Researcher: The target is the sporulation protein YabP from a Clostridia bacterium, possibly just one domain of it. The site lies along its strands and adjoining loops, and the binder is a helical, 64-residue minibinder.

Target sequence: MEGIRQHQINLNNRAEFAATGVSHVDNYDDKLVTVETEMGTLIIKGEGLNINNLNLNEGTLEISGRIDQLTYSESQGKKARGMLQKIFK

Starting binder: SEEEIERIARSPELRRRFVERLRRVSGESGRNMENFVARMLPKSDLYNQIAILRIAANFLKRLQ

Computed backbone of the complex, before any changes:
Amino acid sequence: MEGIRQHQINLNNRAEFAATGVSHVDNYDDKLVTVETEMGTLIIKGEGLNINNLNLNEGTLEISGRIDQLTYSESQGKKARGMLQKIFK
Amino acid sequence: SEEEIERIARSPELRRRFVERLRRVSGESGRNMENFVARMLPKSDLYNQIAILRIAANFLKRLQ
Repeated sequence: MEGIRQHQINLNNRAEFAATGVSHVDNYDDKLVTVETEMGTLIIKGEGLNINNLNLNEGTLEISGRIDQLTYSESQGKKARGMLQKIFK
Repeated sequence: SEEEIERIARSPELRRRFVERLRRVSGESGRNMENFVARMLPKSDLYNQIAILRIAANFLKRLQ
């Protein structure tokens, strides 16, 4: 374990987002940030998104901008497919 | 390519060249990415520098 901790998020005024338990940032542009967390893949959609701070040693991420949507997804296909194959075998 | 990213992260000269390439290739659509990389690389340790460069490299792949 890379020292991943409890996953918490804080969203102030739909403009300031902070998260813990962050292990990886997959994608980033002004409308989309995709983050791997202890609780799954977090998809952040918005406008004018800026990553103000990233510290993977602490597992922390800070984003500013207009936040329109926060969605959690279980690792798209890969992990779910592997688990299903194990169960049916 | 992970090896390339790590090699770039370990060299101040390669980091500078990477940022210049990012600015040149991405134009206005990459302004946020360039600002992110330029702001974060100098204040980050190697582990986080590798992560920052990986994020930017993924962005560049999407532009192709």

Modeller: Every structure and outcome here is computed, from predictions assessed at the interface, and none is measured. The site spans roughly target residues 23 to 30 and 48 to 57. All swaps are in the binder, and the starting design is the first running best.

Researcher: Binder Tyr47 rests on target Leu56 and Asn57, and Arg62 forms a salt bridge with target Asp29. Do p.Tyr47Phe and p.Arg62Met bring stronger predicted binding?

Modeller: No; predicted binding roughly matches the running best, which stays. Phe47 keeps both contacts, suggesting the hydroxyl is dispensable. Met62 only grazes target Asn27, while binder Asn58 gains a hydrogen bond to it, perhaps offsetting the lost bridge.

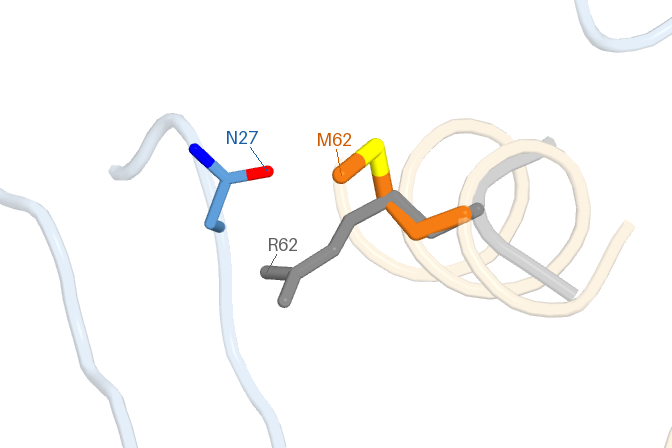
The p.Arg62Met swap near target Asn27, with the old binder overlaid on the new pose, the old side chain gray, the new one orange and target residues blue. In every panel, a dashed line is a polar contact in that particular model; some don't hold up in repeat predictions, and the text doesn't count them.

Researcher: Binder Asn32 brushes target Tyr28, Asp30, Leu49 and Asn50. With p.Asn32Arg, plus p.Tyr47Glu at the Leu56 and Asn57 contact, would the variant lose grip?

Modeller: No, its predicted grip stays about the same. Arg32 reaches target Asp30 and Gly48 and hydrogen-bonds to Asn50, but Glu47 leaves Leu56. Gain and loss may cancel, and neither swap is kept.

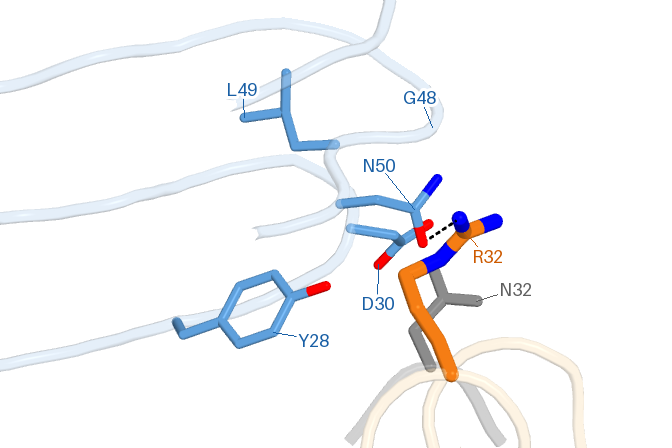
The p.Asn32Arg swap beside target Asp30, Gly48 and Asn50.

Researcher: Binder Met33 lies against target Tyr28, Phe36 against Tyr28 and Ile51, and Met40 against Asn53 and Leu54; Arg54 skims target His24. Is the variant with p.Met33Trp, p.Phe36Ile, p.Met40Gln and p.Arg54His a weaker or stronger partner?

Modeller: Much weaker, the prediction says, with no reliable placement on the target. Reshaping two hydrophobic side chains around target Tyr28 may spoil the fit, though no swap is isolated.

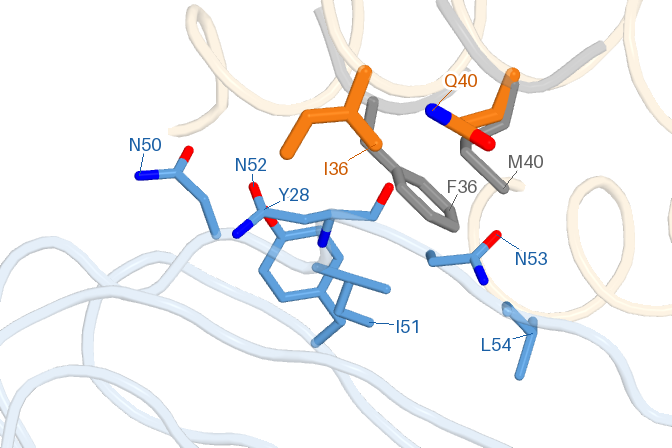
The p.Met40Gln and p.Phe36Ile swaps, overlaid on the earlier pose, near target Tyr28, Ile51 and Leu54.

Researcher: Binder Ile55 sits on target Val25 and Tyr28, and Arg62 pairs with target Asp29. In your opinion, do p.Ile55Leu and p.Arg62Lys push affinity up or down?

Modeller: Neither direction, in the model, so they are dropped. Leu55 keeps target Val25 and trades Tyr28 for Asn27, to which Lys62 hydrogen-bonds. A similarly sized aliphatic side chain apparently serves at 55.

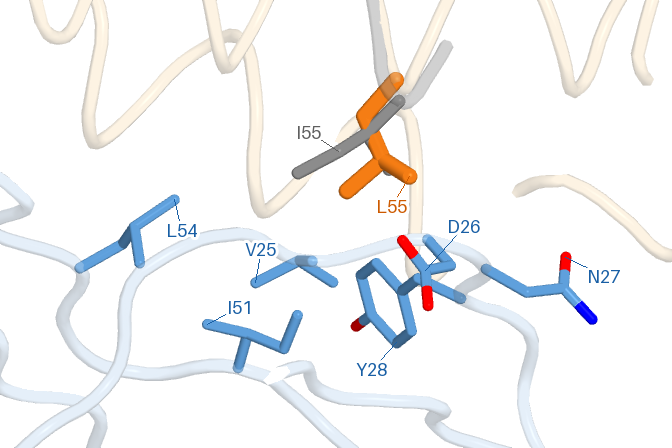
The p.Ile55Leu swap among target Val25, Asn27 and Tyr28.

Researcher: Next, p.Asn32Phe replaces the light contact around target Asp30, and p.Arg62Ile replaces the partner of target Asp29. Which better describes this variant, a stronger binder than the running best or a weaker one?

Modeller: Neither; it is predicted to bind about equivalently and isn't adopted. Phe32 lies across target Tyr28, Asp29 and Asp30, while Ile62 hardly reaches Asn27. The starting salt bridge again looks replaceable.

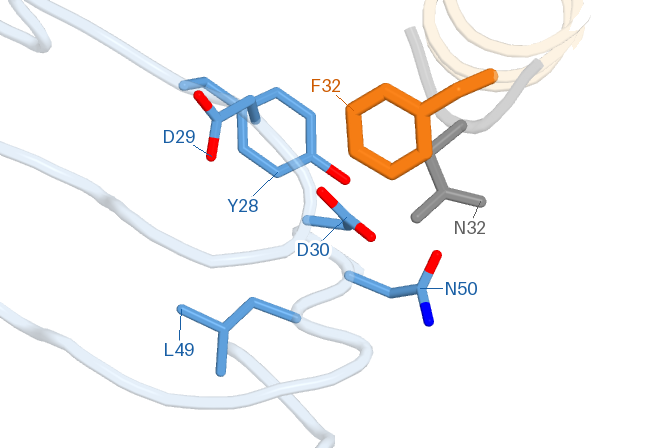
The p.Asn32Phe swap beside target Tyr28, Asp29 and Asp30.

Researcher: Binder Asp45 hydrogen-bonds to target Asn57, Tyr47 covers target Leu56 and Asn57, and Arg54 skims target His24. Are p.Asp45Leu, p.Tyr47Gln and p.Arg54Asn tolerated without loss of affinity?

Modeller: No, predicted affinity is lost. Leu45 and Asn54 have no lasting contact, and Gln47 only grazes target Asn57. Giving up the hydrogen bond and the ring together probably loosens this end.

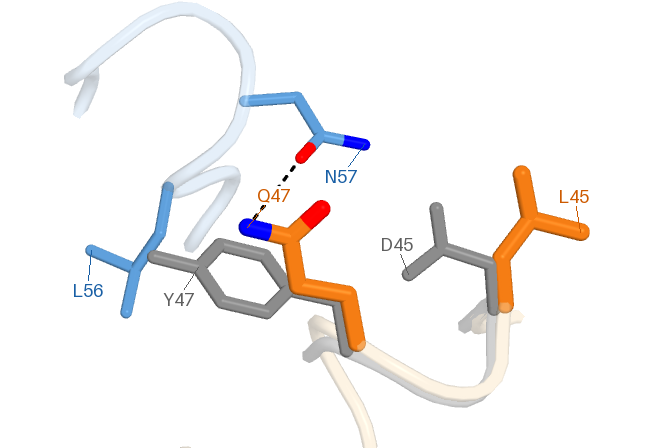
The p.Tyr47Gln and p.Asp45Leu swaps near target Leu56 and Asn57.

Researcher: Binder Gly30 has no lasting contact, Asn32 brushes the region of target Asp30 and Asn50, and Met40 rests on target Asn53 and Leu54. Do p.Gly30Ala, p.Asn32Arg and p.Met40Gln bring stronger binding?

Modeller: Yes, stronger binding is predicted, and this becomes the running best. Arg32 meets target Asp30 and Gly48 and hydrogen-bonds to Asn50. Gln40 bonds to the target's Asn52 backbone, and binder Ser29 to target Asp30. Long polar side chains seem to suit this polar surface, and Ala30, still without contact, may steady its helix. The three share the credit.

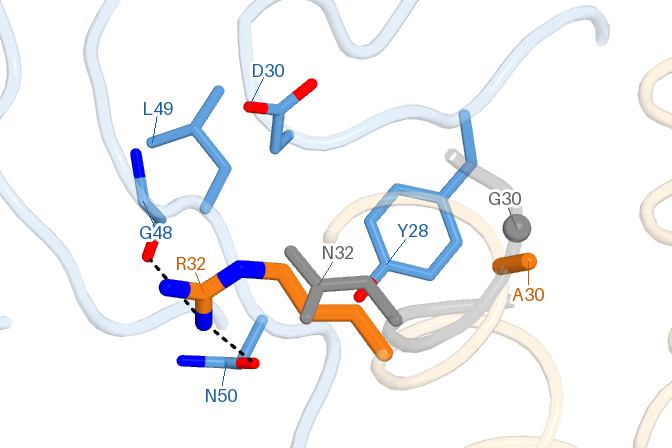
The p.Asn32Arg and p.Gly30Ala swaps near target Asp30, Gly48 and Asn50.

Researcher: Binder Ile55 sits on target Val25 and Tyr28, and Arg62 now hydrogen-bonds to target Asn27. With p.Ile55Phe and p.Arg62Tyr, would the variant lose grip?

Modeller: Yes, its predicted grip loosens sharply, leaving no trustworthy pose. Since leucine fitted at 55, a rigid ring may be too bulky there, though Tyr62 could also contribute.

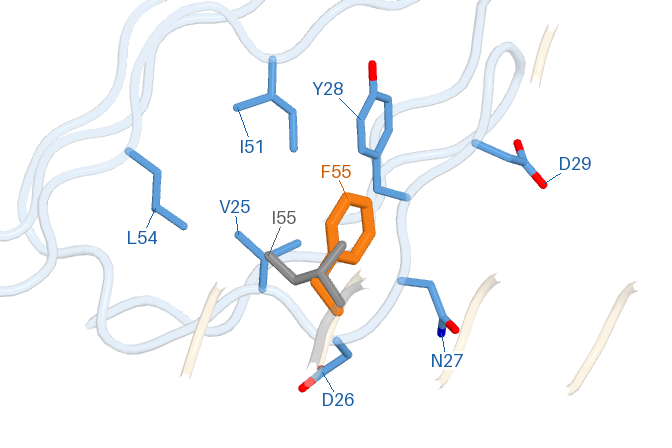
The p.Ile55Phe swap, overlaid on the earlier pose, near target Val25 and Tyr28.

Researcher: Binder Ser29 bonds to target Asp30, Met33 and Phe36 press on target Tyr28, Phe36 also on Ile51, and Arg39 now has no regular partner. Is the variant with p.Ser29Asp, p.Met33Ala, p.Phe36Trp and p.Arg39Lys a weaker or stronger partner?

Modeller: Far weaker, it appears; the model cannot dock it convincingly. The new aspartate could repel target Asp30, while shrinking 33 and enlarging 36 could disrupt the packing.

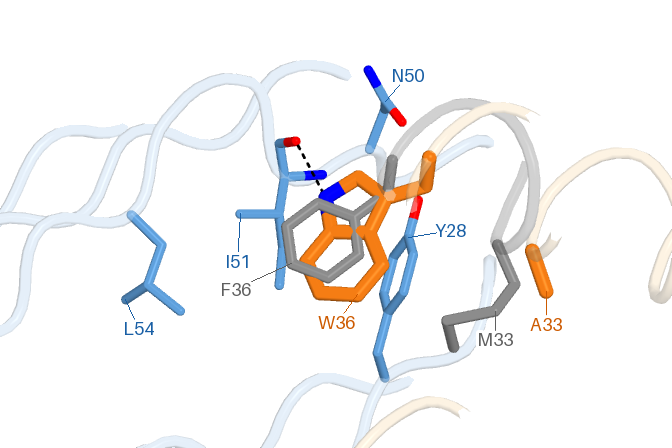
The p.Phe36Trp and p.Met33Ala swaps near target Tyr28 and Ile51.

Researcher: Binder Arg32 engages target Asp30, Gly48 and Asn50, and Asp45 bonds to target Asn57. Binder Asn48 touches target Asn55 and bonds to the Leu56 backbone, while Phe59 rests on target Asp29. Do p.Arg32Lys, p.Asp45Glu, p.Asn48Ser and p.Phe59Leu push affinity up or down?

Modeller: Down, steeply, with no dependable pose predicted. Each swap looks conservative, but hydrogen bonds depend on reach and geometry, and altering several together may be too much.

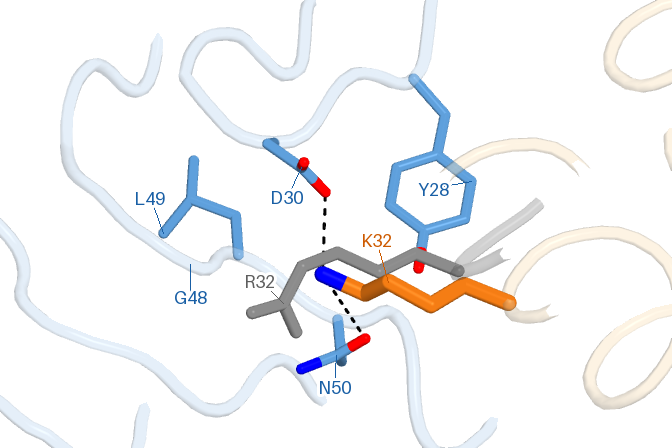
The p.Arg32Lys swap near target Asp30, Gly48 and Asn50.

Researcher: Take p.Arg32Asn at the target's Asp30 and Asn50, p.Phe59Trp at its Asp29 contact, and p.Arg62Asn at its Asn27 bond. Which describes this variant, a stronger binder or a weaker one?

Modeller: A weaker one, as modelled. Asn62 keeps the bond, but Asn32 and Trp59 only brush the target. That fits a benefit from arginine's reach at 32, without proving it.

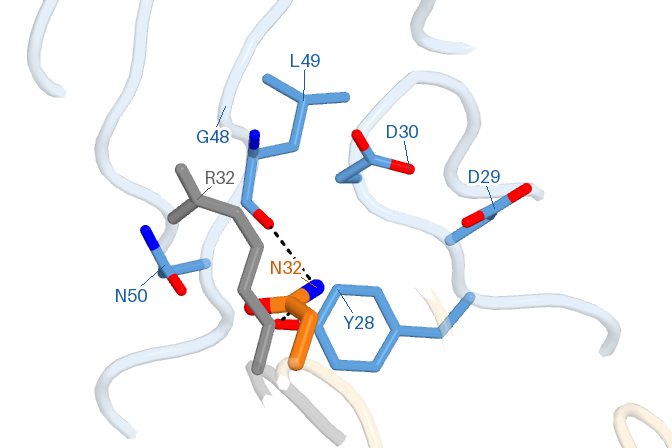
The p.Arg32Asn swap near target Asp30, Gly48 and Asn50.

Researcher: Binder Gln40 bonds to the target's Asn52 backbone and Asp45 to its Asn57; Arg54 skims target His24, and Phe59 rests on target Asp29. Are p.Gln40Met, p.Asp45Glu, p.Arg54Met and p.Phe59Ile tolerated?

Modeller: No, much predicted affinity is lost, and the binder shifts. Met40 and Glu45 make neither bond, Ile59 moves to target Asn27, and Arg32 loses its bond to target Asn50. Those polar links may help hold the binder in register.

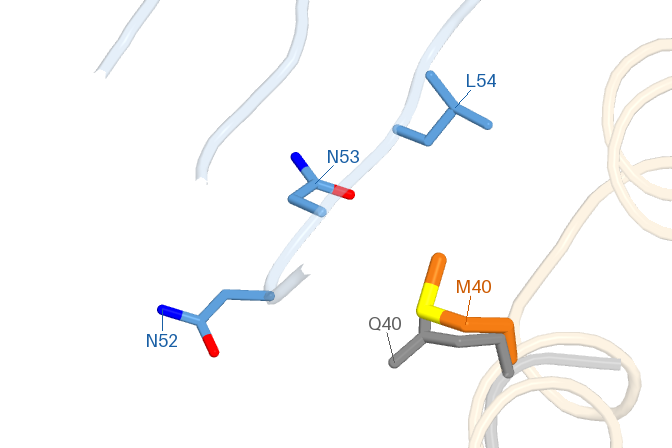
The p.Gln40Met swap near target Asn52, Asn53 and Leu54, with the old binder overlaid on the new pose.

Researcher: Binder Met33 and Phe36 share target Tyr28, and Phe36 also meets Ile51. Do p.Met33Thr and p.Phe36Tyr bring stronger binding?

Modeller: No, predicted binding weakens greatly, and no credible pose emerges. Threonine is shorter, and both swaps bring hydroxyls to a hydrophobic contact. This points to the pair mattering, without separating them.

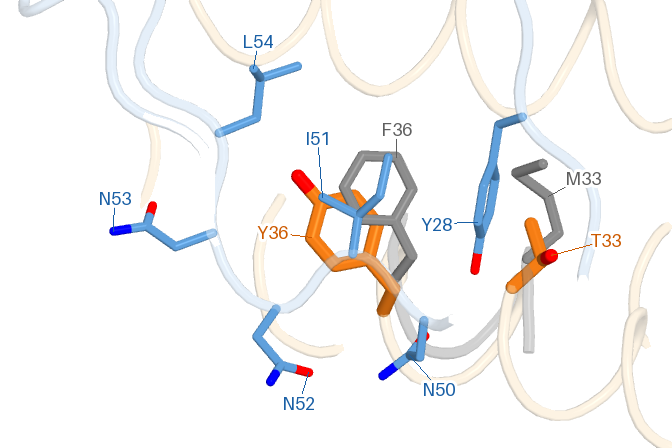
The p.Phe36Tyr and p.Met33Thr swaps near target Tyr28 and Ile51.

Researcher: Binder Ser29 hydrogen-bonds to target Asp30, and Arg62 to target Asn27. With p.Ser29Val and p.Arg62Glu, would the variant lose grip?

Modeller: Yes, its expected grip loosens drastically, and its placement is uncertain. Valine cannot make serine's bond, and glutamate may be repelled by target Asp29. Either could be responsible.

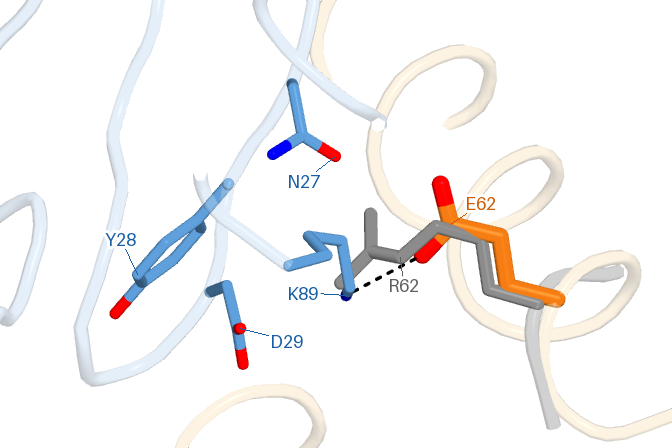
The p.Arg62Glu swap near target Asn27, Tyr28, Asp29 and Lys89.

Researcher: Binder Arg39 has no regular partner, and Asn58 just grazes target Asp26. Is the variant with p.Arg39Asn and p.Asn58Asp a weaker or stronger partner?

Modeller: Stronger, by prediction, so it becomes the running best. Neither new residue holds a contact, but binder Phe36 now reaches target Leu54, and Gln40 bonds to that residue's backbone. The effect seems indirect, and the contacts don't show how the swaps cause it.

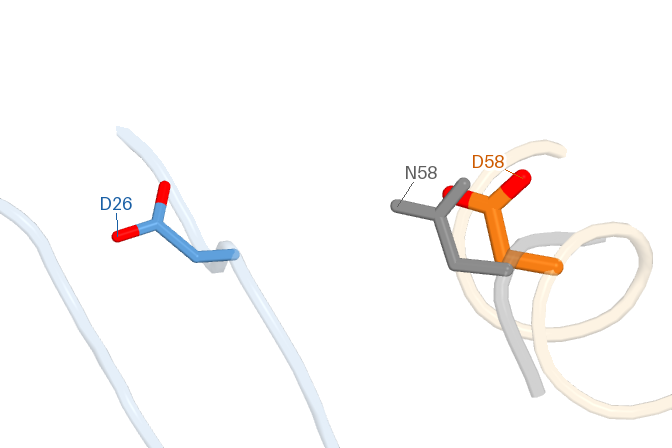
The p.Asn58Asp swap near target Asp26.

Researcher: Binder Phe36 touches target Tyr28, Ile51 and Leu54, Lys43 nothing consistently, and Tyr47 target Leu56. Arg62 bonds to target Asn27 and the Tyr28 backbone. Do p.Phe36Asn, p.Lys43His, p.Tyr47Gln and p.Arg62Asn push affinity up or down?

Modeller: Far down, in the prediction, with no settled pose. Small, polar asparagine is unlikely to cover the hydrophobic patch that Phe36 fills, though three other swaps cloud the inference.

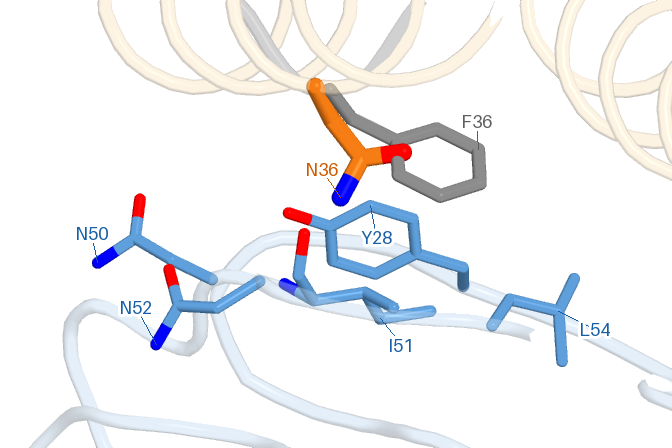
The p.Phe36Asn swap, overlaid on the earlier pose, near target Tyr28, Ile51 and Leu54.

Researcher: Binder Tyr47 rests on target Leu56, Ile52 grazes target Leu54, and Arg24 and Ala57 lack lasting contacts. Which describes the variant with p.Arg24Lys, p.Tyr47Glu, p.Ile52Val and p.Ala57Phe, a stronger binder or a weaker one?

Modeller: A weaker one, computationally. Glu47 abandons target Leu56, Val52 still grazes Leu54, and the other two stay clear. Losing the ring plausibly costs something, although the earlier Glu47 variant held level alongside p.Asn32Arg.

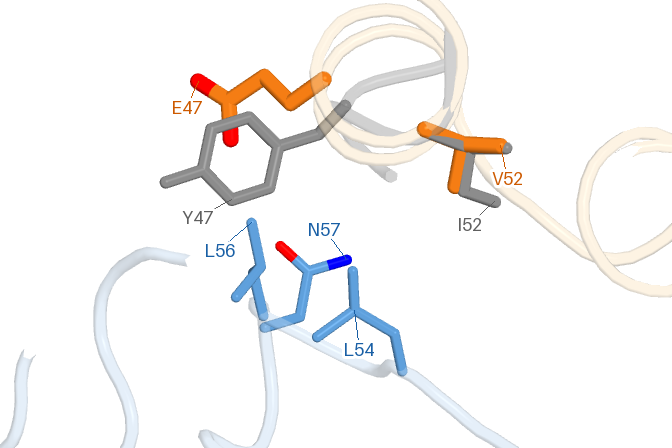
The p.Tyr47Glu and p.Ile52Val swaps near target Leu54, Leu56 and Asn57.

Researcher: Binder Asn48 touches target Asn55 and bonds to the Leu56 backbone; Ser26, Asn35 and Ala56 lack lasting contacts. Are p.Ser26Pro, p.Asn35Arg, p.Asn48Thr and p.Ala56Gly tolerated?

Modeller: Yes, and predicted affinity even improves, making this the running best. Thr48 keeps the backbone bond and settles against target Leu54, which may suit its methyl group. Arg35 brushes target Asn50, and Arg32 gains a salt bridge with target Asp30, though Arg62 releases target Asn27. Pro26 and Gly56 make no contact, and no single swap can be credited.

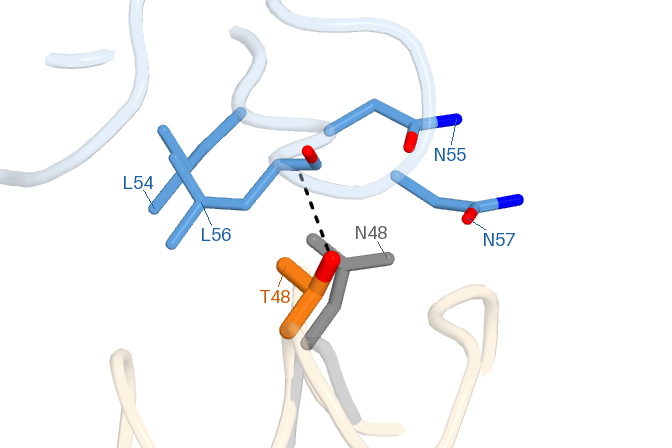
The p.Asn48Thr swap beside target Leu54, Asn55 and Leu56.

Researcher: Binder Tyr47 rests on target Leu56, which Ala51 grazes. Arg54 skims target His24, and Arg62 bonds to the target's Tyr28 backbone. Do p.Tyr47Phe, p.Ala51Leu, p.Arg54Lys and p.Arg62Gln bring stronger binding?

Modeller: No, predicted binding weakens greatly. Phe47 and Lys54 keep their contacts, and Leu51 reaches target His24, Val25, Leu54 and Leu56. Yet Gln62 loses its hold, and binder Ser29 and Arg32 lose their polar links to target Asp30. The larger leucine may prop the binder away despite touching more.

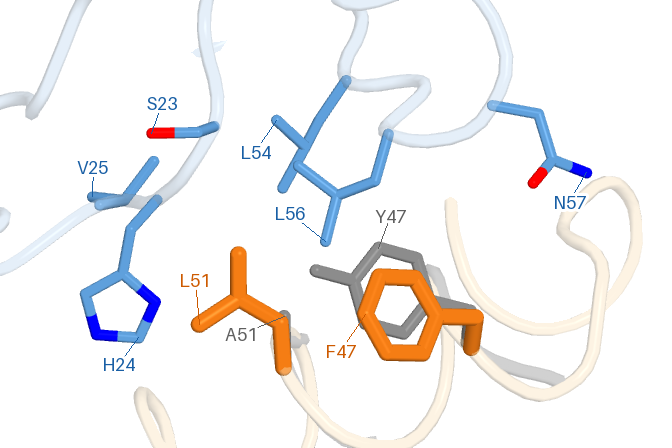
The p.Ala51Leu and p.Tyr47Phe swaps near target His24, Val25, Leu54 and Leu56.

Researcher: Which design is best overall?

Modeller: The one carrying p.Ser26Pro, p.Gly30Ala, p.Asn32Arg, p.Asn35Arg, p.Arg39Asn, p.Met40Gln, p.Asn48Thr, p.Ala56Gly and p.Asn58Asp. It is predicted to bind far better than the start, with a confidently modelled interface.

Final binder: SEEEIERIARSPELRRRFVERLRRVPGESARRMERFVANQLPKSDLYTQIAILRIGADFLKRLQ

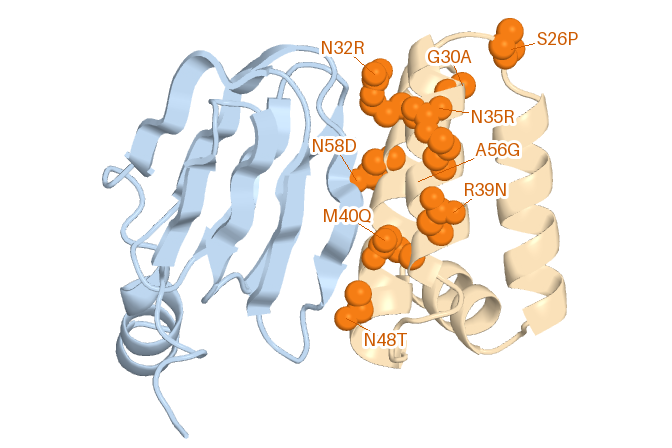
The final complex, with the target pale blue, the binder pale orange and side chains that differ from the start as orange spheres.

Researcher: What does this target want from a binder?

Modeller: The predictions favor a closely fitted hydrophobic centre: binder Met33 and Phe36 on target Tyr28 and Ile51, and a medium aliphatic residue at 55 on target Val25. Around it, they favor binder Ser29 and Arg32 engaging target Asp30, with Arg32 also bonding to Asn50, and an aromatic ring at 47 over target Leu56. Binder Gln40 and Thr48 supply hydrogen bonds to the target's backbone at Asn52, Leu54 and Leu56. Binder position 62 is more flexible, with methionine, lysine and isoleucine all accepted in the starting design.

They disfavor reshaping binder positions 33 and 36, adding bulk at 51 or 55, replacing Asp45 or Phe59, and placing acids at 29 or 62 near the target's aspartates. Since swaps always came in groups, these preferences remain inferences.